Reading the interface between a minibinder and a WH1 domain-containing protein

How can a small helical protein grip a surface that mixes greasy side chains with polar groups? Covering the greasy parts releases water favorably, but any polar group buried along the way needs a new partner. That is the problem posed by this site, made of strands, loops and helices, on a WH1 domain-containing protein from Digenea.

Target sequence: MIVFFLLYSELPIFTCQAHVFTINPQTKKSWIPSSSKAVDVNFFYDSNKHCYRIISVEDSSGSKKVIINSTLTEKMTFKKTSQKFGQWADSKTGGVHGLGFSSEADLTMFINQFKQCVDSMKTQIQPEANSPSGIRVPVSFFVF

Starting binder, 68 residues: QSLEEREKEAKKIIKEFKESGGKLSKPTFVPHLGFFMKNLLDDEKKRQLREYLENNQYLEAADFILKQ

The predicted pose of the binder on its target:
Amino acid sequence: MIVFFLLYSELPIFTCQAHVFTINPQTKKSWIPSSSKAVDVNFFYDSNKHCYRIISVEDSSGSKKVIINSTLTEKMTFKKTSQKFGQWADSKTGGVHGLGFSSEADLTMFINQFKQCVDSMKTQIQPEANSPSGIRVPVSFFVF
Amino acid sequence: QSLEEREKEAKKIIKEFKESGGKLSKPTFVPHLGFFMKNLLDDEKKRQLREYLENNQYLEAADFILKQ
């Protein structure tokens, strides 16, 4: 009964299945499997930090391994590199996450969710902004 | 923007999601559910909301919030 399970404290948005990879840090041109099989890849909304997260945990032999813990930013993009594969860079983790999908439709849904999360961060209104005369201020104005 | 104004804004967006039959994107409307989760719901209501979302019952989640 440990409260460190972030997945259960956050609001789920979207889940899909994918094989997860990370870029080889030495070559920066080849992929290393992060998961042993297709796993859940989840979008969550962090209601405390007002941001979106992509999280994946692989459960093997009763042991849980965090495969992805990526906080999305406004400047991130997801790159489709083949019909069933795409990637994004996360400078805070220093890596590149790659996802292999079982279908092109699944990849398309992931791309759409990723883009929608990024776009939604640009339209949120926060009351702490020194906004003159009722003009709406993009969420990025609250950068600390 | 007052808490009351933010609540009215959140309900407006959640109502739009419900009335469209779920056509408003989940990333657009879910932060407004997060507002209720953080600011307005007690622990039992938080658990119910999370259960709806974990079961992909997004229209039910919206209806639940609009009755609060």
């Amino acid at each position: 009964m440990i409260v460190f399970f972030l997945l259960y404290s956050e609001l789920p948005i979207f889940t899909c299945q994918a094989h997860v990879f990370t870029i080889n840090p030495q070559t920066k041109k080849s992929w290393i499997p992060s998961s042993s099989k297709a796993v859940d890849v989840n979008f969550f909304y962090d209601s405390n930090k007002h941001c979106y997260r992509i999280i994946s945990v692989e459960d093997s032999s009763g042991s849980k391994k965090v495969i992805i813990n990526s906080t999305l930013t406004e400047k991130m993009t997801f790159k489709k590199t083949s019909q069933k594969f795409g990637q994004w860079a996360d400078s805070k983790t220093g890596g590149v996450h790659g996802l292999g999908f079982s279908s092109e439709a699944d990849l398309t849904m992931f791309i759409n969710q990723f883009k929608q999360c990024v776009d939604s961060m640009k339209t949120q209104i926060q009351p702490e902004a020194n906004s003159p005369s009722g003009i709406r201020v993009p969420v990025s104005f609250f950068v600390f | 923007q007052s808490l009351e104004e933010r609540e009215k804004e959140a309900k407006k967006i959640i109502k739009e999601f419900k009335e469209s039959g779920g056509k408003l994107s989940k990333p657009t409307f879910v932060p407004h559910l997060g507002f209720f989760m953080k600011n307005l719901l007690d622990d039992e209501k938080k658990r119910q909301l999370r259960e709806y979302l974990e079961n992909n019952q997004y229209l039910e989640a919206a209806d639940f919030i609009l009755k609060q």

Every structure and binding change described here is a computer prediction, not an observation.

At the start, binder P27, in helix 2, nestles among target I13, Y52, Q116 and C117, and its backbone hydrogen-bonds to Y52. Binder S25 rests on target Q116, V30 on I13, and P31 on Y45. Binder M37 and L53 meet target L11, while R50 hydrogen-bonds to the backbone of target Y8. Each mutant is built on and compared with the reference, meaning the best design up to that point. All replacements are in the binder.

1. Q: How does P27S+P31K compare with the reference in predicted affinity? A: It falls far short, and no reliable bound arrangement emerges. Both prolines lie in helix 2, where P27 fits among target I13, Y52, Q116 and C117 and P31 leans on target Y45. Losing their rings could alter both packing and backbone shape, but this mutant cannot separate the replacements.

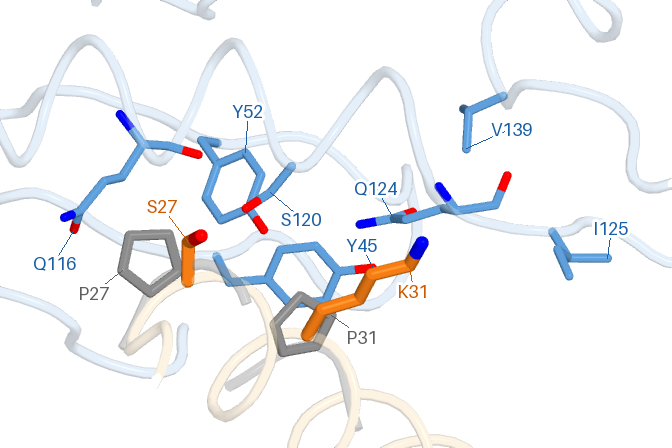
P27S+P31K overlaid on the reference pose near target Y45, Y52, Q116 and S120, with old side chains gray, new ones orange and target residues blue. Each close-up shows one of several predicted models, with close polar atoms joined by dashes; a bond that most other predictions lack is treated as absent in the text.

2. Q: Is E9A+S25A an upgrade? A: No, a large predicted downgrade, with no dependable pose. Binder E9, in helix 1, has no lasting target contact, whereas S25, in the loop before helix 2, lies against target Q116. Removing the serine hydroxyl might unsettle that loop, although E9A could also contribute.

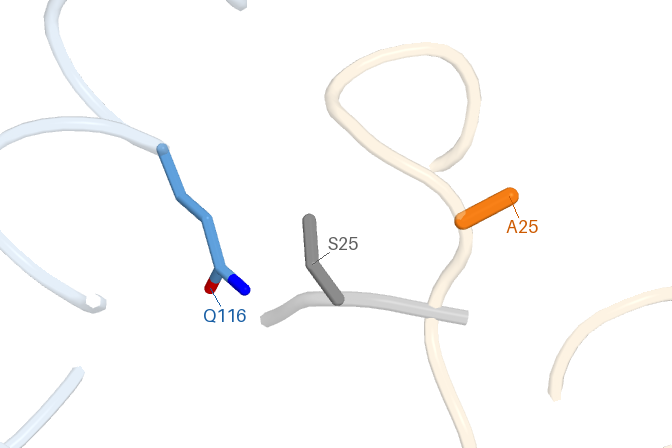
S25A overlaid on the reference pose beside target Q116.

3. Q: Does the binder bind the target better with G34V? A: No, the prediction is much worse, and the mutant cannot be placed with confidence. G34, in helix 2, only grazes target L11. Glycine lets a helix approach its neighbors closely, so a branched valine may simply not fit.

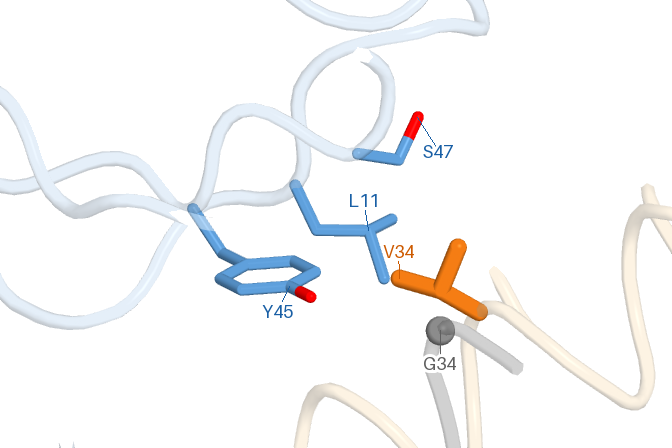
G34V near target L11, Y45 and S47.

4. Q: Where does L53E stand against the reference? A: Far below it in predicted affinity, with no convincing complex. L53, in helix 3, presses against target L11, a leucine-to-leucine contact that excludes water. Glutamate would probably put a charge on that greasy surface with nothing to compensate it.

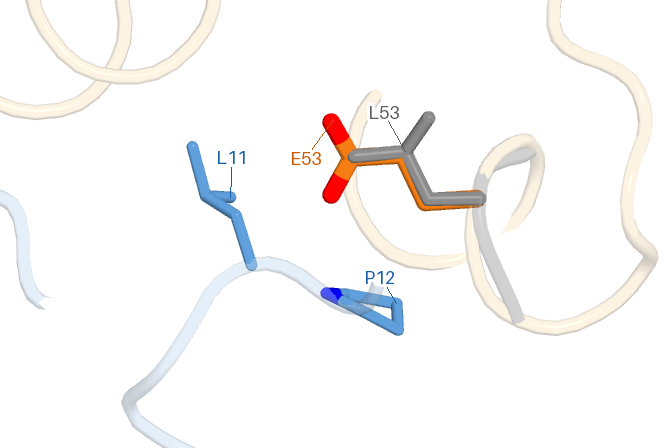
L53E overlaid on the reference pose beside target L11 and P12.

5. Q: Does K26F count as an upgrade? A: No, it is a steep computed downgrade that leaves the pose uncertain. K26, early in helix 2, just brushes target I13. A phenyl ring might seem a good partner for isoleucine, but this position may need lysine's flexibility or charge. So faint a contact does not explain the loss.

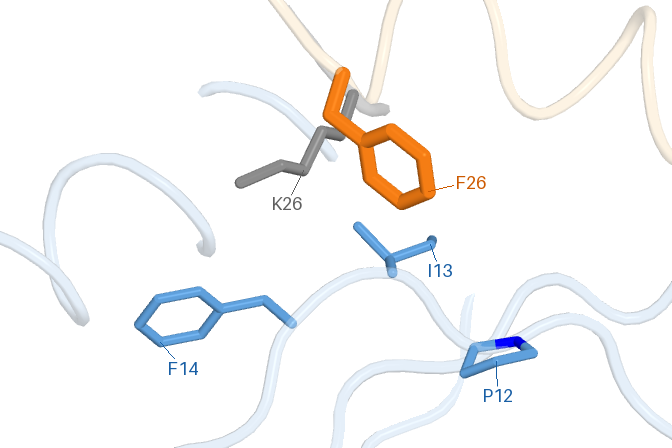
K26F overlaid on the reference pose near target P12, I13 and F14.

6. Q: Is binding better with P27V+T28I? A: No, it is expected to be far worse, and no trustworthy pose is found. In helix 2, P27 holds its cluster of contacts around target Y52, while T28 skims target S120. Valine keeps position 27 nonpolar but lacks proline's ring, which may matter; isoleucine removes the neighboring hydroxyl. Either could be responsible.

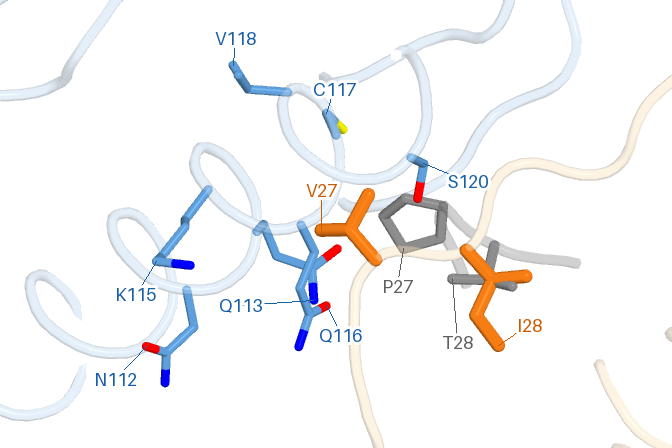
P27V+T28I overlaid on the reference pose near target Q113, Q116, C117 and S120.

7. Q: How does the L59A mutant measure up? A: It outperforms the reference in predicted affinity. Neither leucine nor alanine at this helix 4 position keeps a steady hold on the target. Elsewhere, binder M37 and K46 gain contact with target Y8, and binder Y58 hydrogen-bonds to the backbone of target P12. The benefit seems indirect, perhaps because a smaller side chain lets the helices settle differently. L59A is carried forward.

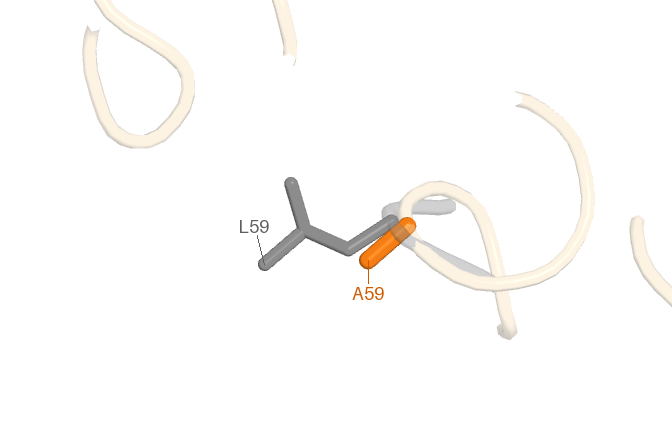
L59A, with no target residue near enough to be drawn.

8. Q: Is P31K an upgrade? A: Yes, a large predicted upgrade. Like proline, lysine lies against target Y45, but it also hydrogen-bonds to the backbone of target S120. Binder K38 gains packing and a hydrogen bond with target H50, while the Y58 bond to target P12 disappears. Lysine plausibly suits this spot because its hydrocarbon stem can cover a ring while its amine reaches a polar partner. This points to P27S as the trouble in mutant 1, although that mutant lacked L59A. P31K joins the reference.

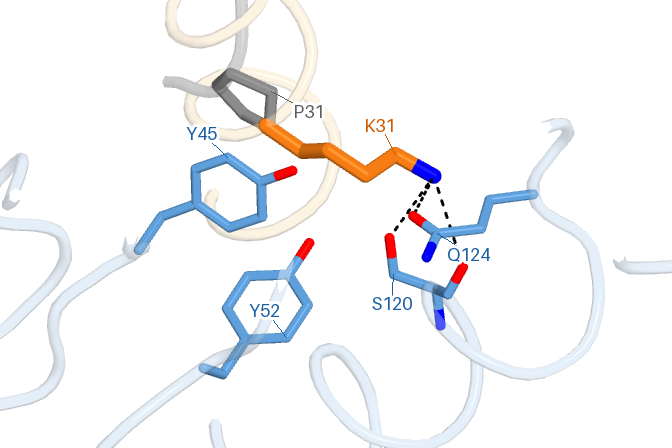
P31K near target Y45, Y52 and S120.

9. Q: Does the binder hold the target better with M37Y? A: No, much worse in the prediction. M37, in helix 2, contacts target L11 and S47, whereas the tyrosine meets target L6 in a shifted pose. Binder S25 leaves target Q116, K31 loses its bond to S120, and K38 no longer rests on H50. In this setting, the rigid ring apparently cannot take the place of flexible methionine without displacing the binder.

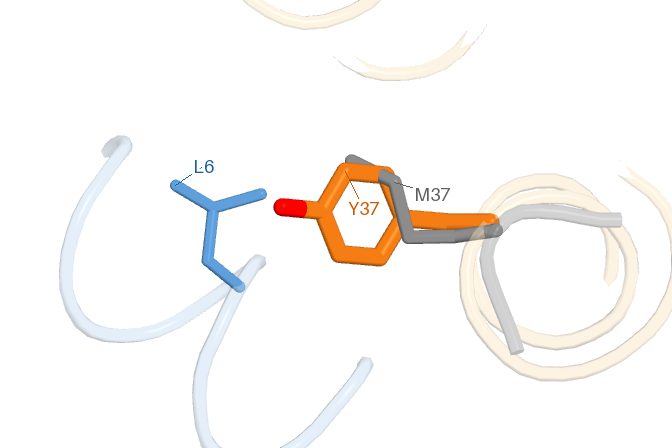
M37Y near target L6, with the earlier binder overlaid on the mutant's pose.

10. Q: How does M37Y+E54F compare with the reference? A: It comes out ahead in computed affinity. E54, in helix 3, scarcely reaches target P12, but F54 settles among target V3, L6, P12 and F44, a nonpolar patch well suited to a phenyl ring. Y37 now lies along target Y8, S9 and L11 and hydrogen-bonds to the Y8 backbone, though binder K38 loses target H50. Since M37Y alone fares badly, F54 probably secures a pose in which the tyrosine fits. E54F is not tested alone, and both replacements are kept.

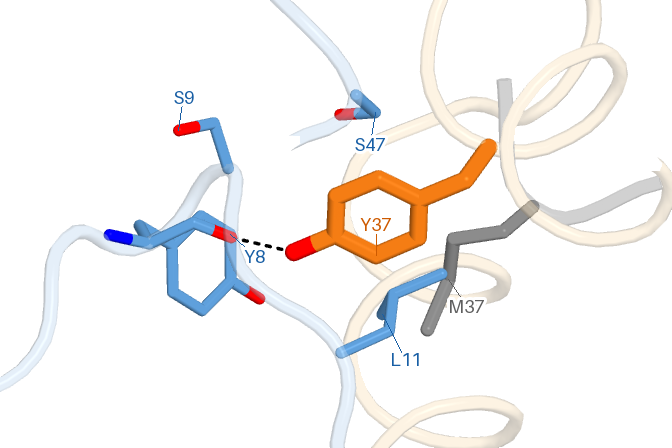
M37Y beside target Y8, S9, L11 and S47.

11. Q: Is K26E an upgrade? A: No, a severe predicted downgrade, without a credible pose. K26 now lightly touches target I13, Q113 and Q116. None is charged, so a broken salt bridge to the target is not the evident cause. Together with K26F, this suggests that lysine matters here in a way its contacts do not reveal.

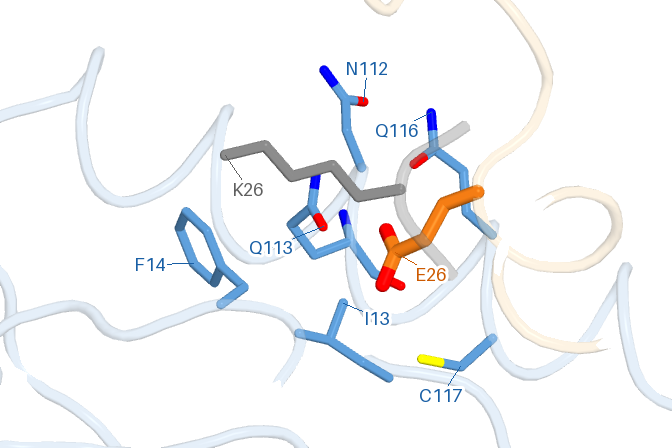
K26E overlaid on the reference pose near target I13, Q113 and Q116.

12. Q: Does Q1D+K46L make for better binding? A: No, modelled binding is far worse. At the binder's N-terminus, aspartate gives up glutamine's glancing contact with target I125. In helix 3, L46 rests on target Y8 as K46 does. Binder R50 gains a bond to the backbone of target L7, while F54 loses target L6. Lysine's charge may suit the tyrosine ring, but these modest changes neither explain the drop nor single out a replacement.

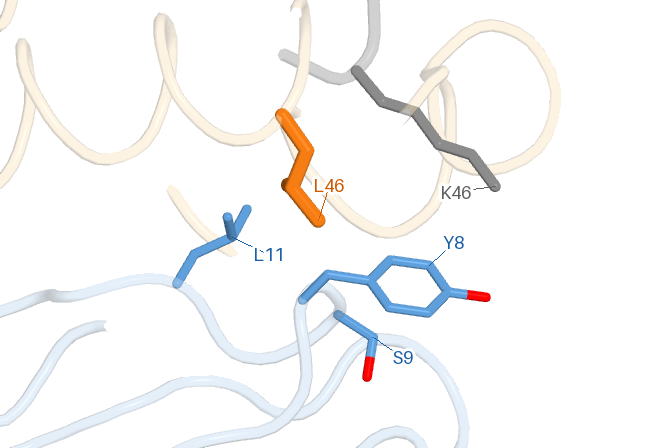
K46L near target Y8, S9 and L11.

13. Q: How does K31W fare against the reference? A: It falls well short in predicted affinity, and its placement is unresolved. K31 both covers target Y45 and bonds to the S120 backbone. Tryptophan offers plenty of surface, but is probably too bulky for a space that accepts proline or lysine, and it lacks lysine's flexible reach.

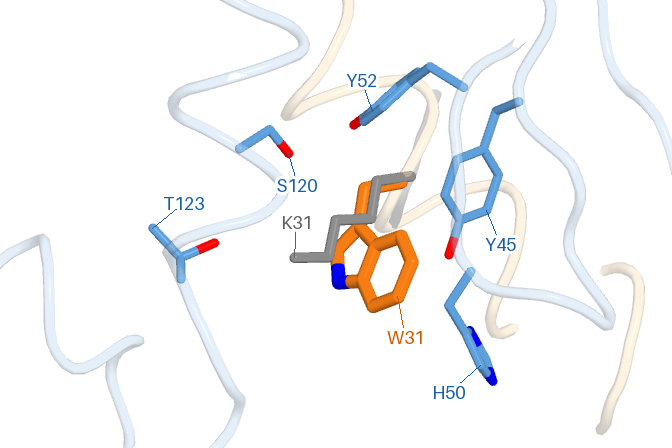
K31W overlaid on the reference pose near target Y45, Y52 and S120.

14. Q: Would P27Q be an upgrade? A: No, a major computed downgrade. Glutamine still meets target Y52, Q116 and C117 and adds S120, but loses I13 and the backbone bond to Y52. The pose shifts: binder V30 gains target Y45, while S25 leaves Q116 and K38 leaves S47. This isolated replacement suggests that proline's compact ring sets the binder's position, consistent with the serine and valine mutants.

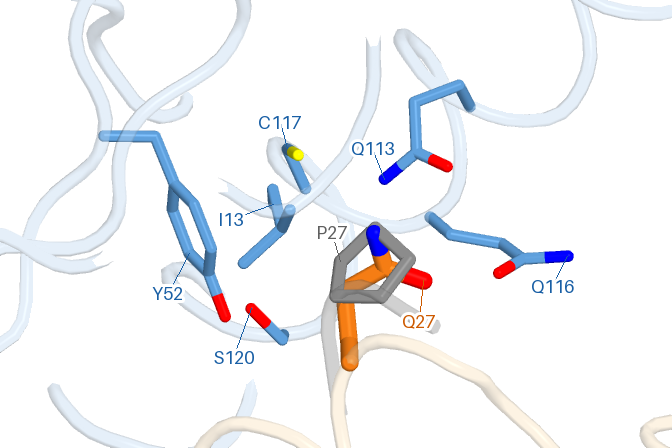
P27Q among target I13, Y52, Q116, C117 and S120.

15. Q: Is the target bound better with R6F+R50M? A: No, far worse by prediction. R6, in helix 1, grazes target I125, and F6 finds no stable partner. R50, in helix 3, lies on target Y8 and hydrogen-bonds to the Y8 and E10 backbones, bonds that a methionine side chain cannot supply. The binder moves, putting M50 against target H19, F21 and F85, while K38, K46 and F54 lose target S47, Y8 and F44, respectively. Losing R50 is the likelier cause, but R6F is not excluded.

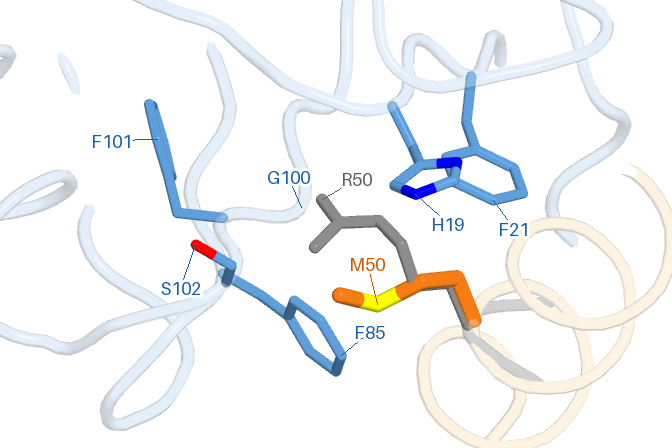
R50M near target H19, F21 and F85, with the earlier binder overlaid on the mutant's pose.

16. Q: How does Q1D+L53I compare with the reference? A: It trails by a wide margin in expected affinity. D1 again lacks the faint contact with target I125. I53 retains leucine's partners, target L11 and P12, yet the pose shifts and binder K46 leaves target Y8. Isoleucine branches closer to the backbone, which may disturb the fit. However, Q1D also appears in mutant 12 and could contribute to both losses.

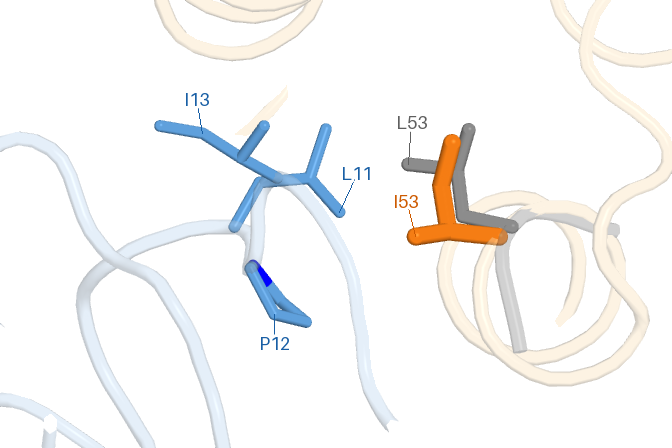
L53I near target L11, P12 and I13, with the earlier binder overlaid on the mutant's pose.

17. Q: Is E9R an upgrade? A: No, more of a sidegrade in the prediction, so the reference stays. Neither side chain at this helix 1 position contacts the target consistently, which probably explains why reversing the charge matters so little. That tolerance casts suspicion on S25A in mutant 2, though arginine is not a test of alanine.

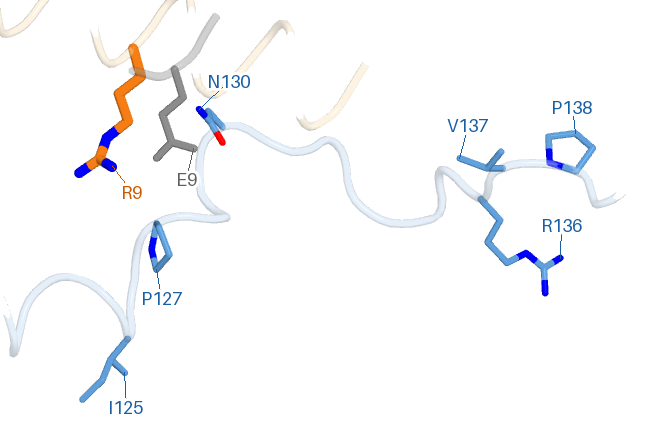
E9R near target I125, P127 and R136.

18. Q: Does the binder bind better with V30N? A: No, predicted binding is much worse, with no well-defined pose. V30, in helix 2, sits against target L11 and I13. Asparagine is similar in size, but its amide needs hydrogen-bond partners that those hydrocarbon side chains cannot offer, so burying it is probably costly.

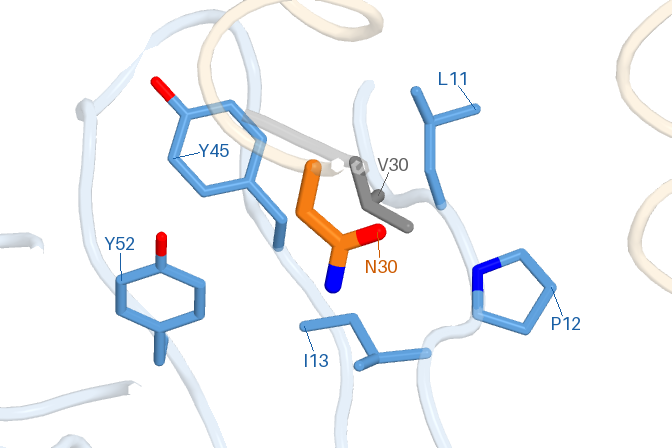
V30N overlaid on the reference pose near target L11, I13 and Y52.

19. Q: Where does K38Y stand relative to the reference? A: Far behind in computed affinity, and the complex is not confidently modelled. K38, in helix 2, lies along target loop residues S47 and N48. This polar edge plausibly suits a flexible, water-loving side chain better than a broad, rigid ring.

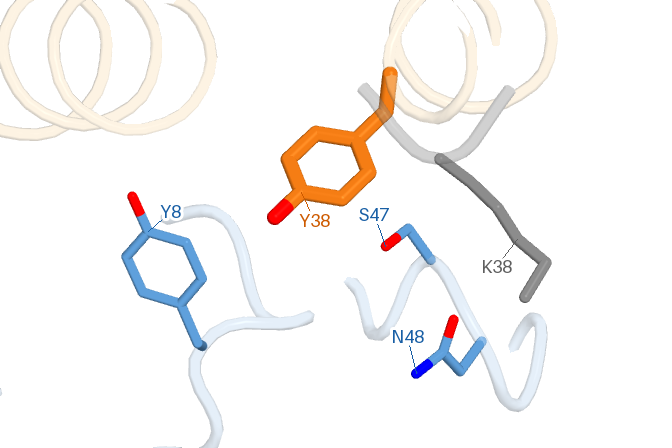
K38Y overlaid on the reference pose near target Y8, S47 and N48.

The best design overall is mutant 10, which carries P31K+M37Y+E54F+L59A. It is predicted to bind far better than the starting design, and its interface is modelled with confidence.

Final sequence: QSLEEREKEAKKIIKEFKESGGKLSKPTFVKHLGFFYKNLLDDEKKRQLREYLFNNQYAEAADFILKQ

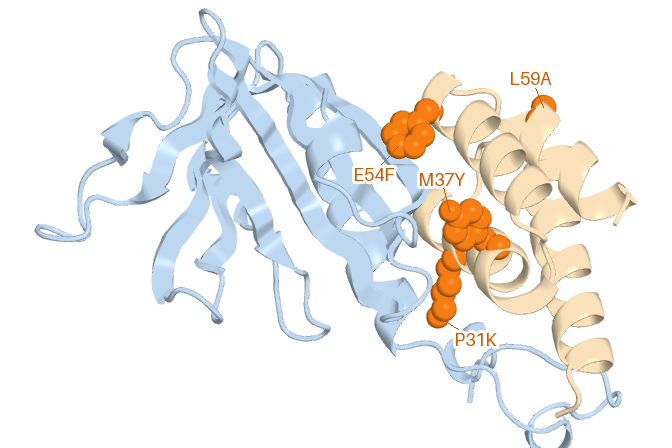
The final complex, with the target pale blue, the binder pale orange and side chains that differ from the start shown as orange spheres.

What, then, does this target want? The predictions favor closely fitted nonpolar side chains at the center: binder P27 among target I13, Y52, Q116 and C117, V30 against L11 and I13, and L53 against L11 and P12. They favor F54 on the patch formed by target V3, L6, P12 and F44, together with Y37 along target Y8, S9 and L11.

Around that core, they favor side chains that can hydrogen-bond to the target's backbone: binder K31 to S120, Y37 to Y8, R50 to Y8 and E10, and Y58 to I13. Binder S25, K38 and K46 line the rim, against target Q116, the S47 and N48 loop, and Y8, respectively. Small residues are favored at binder positions 34 and 59, and lysine at 26, despite little or no direct contact.

The predictions argue against replacing P27, burying polar groups at 30 or 53, adding bulk at 34, placing aromatic rings at 26, 31 or 38, putting an acid at 26, and introducing Y37 without F54.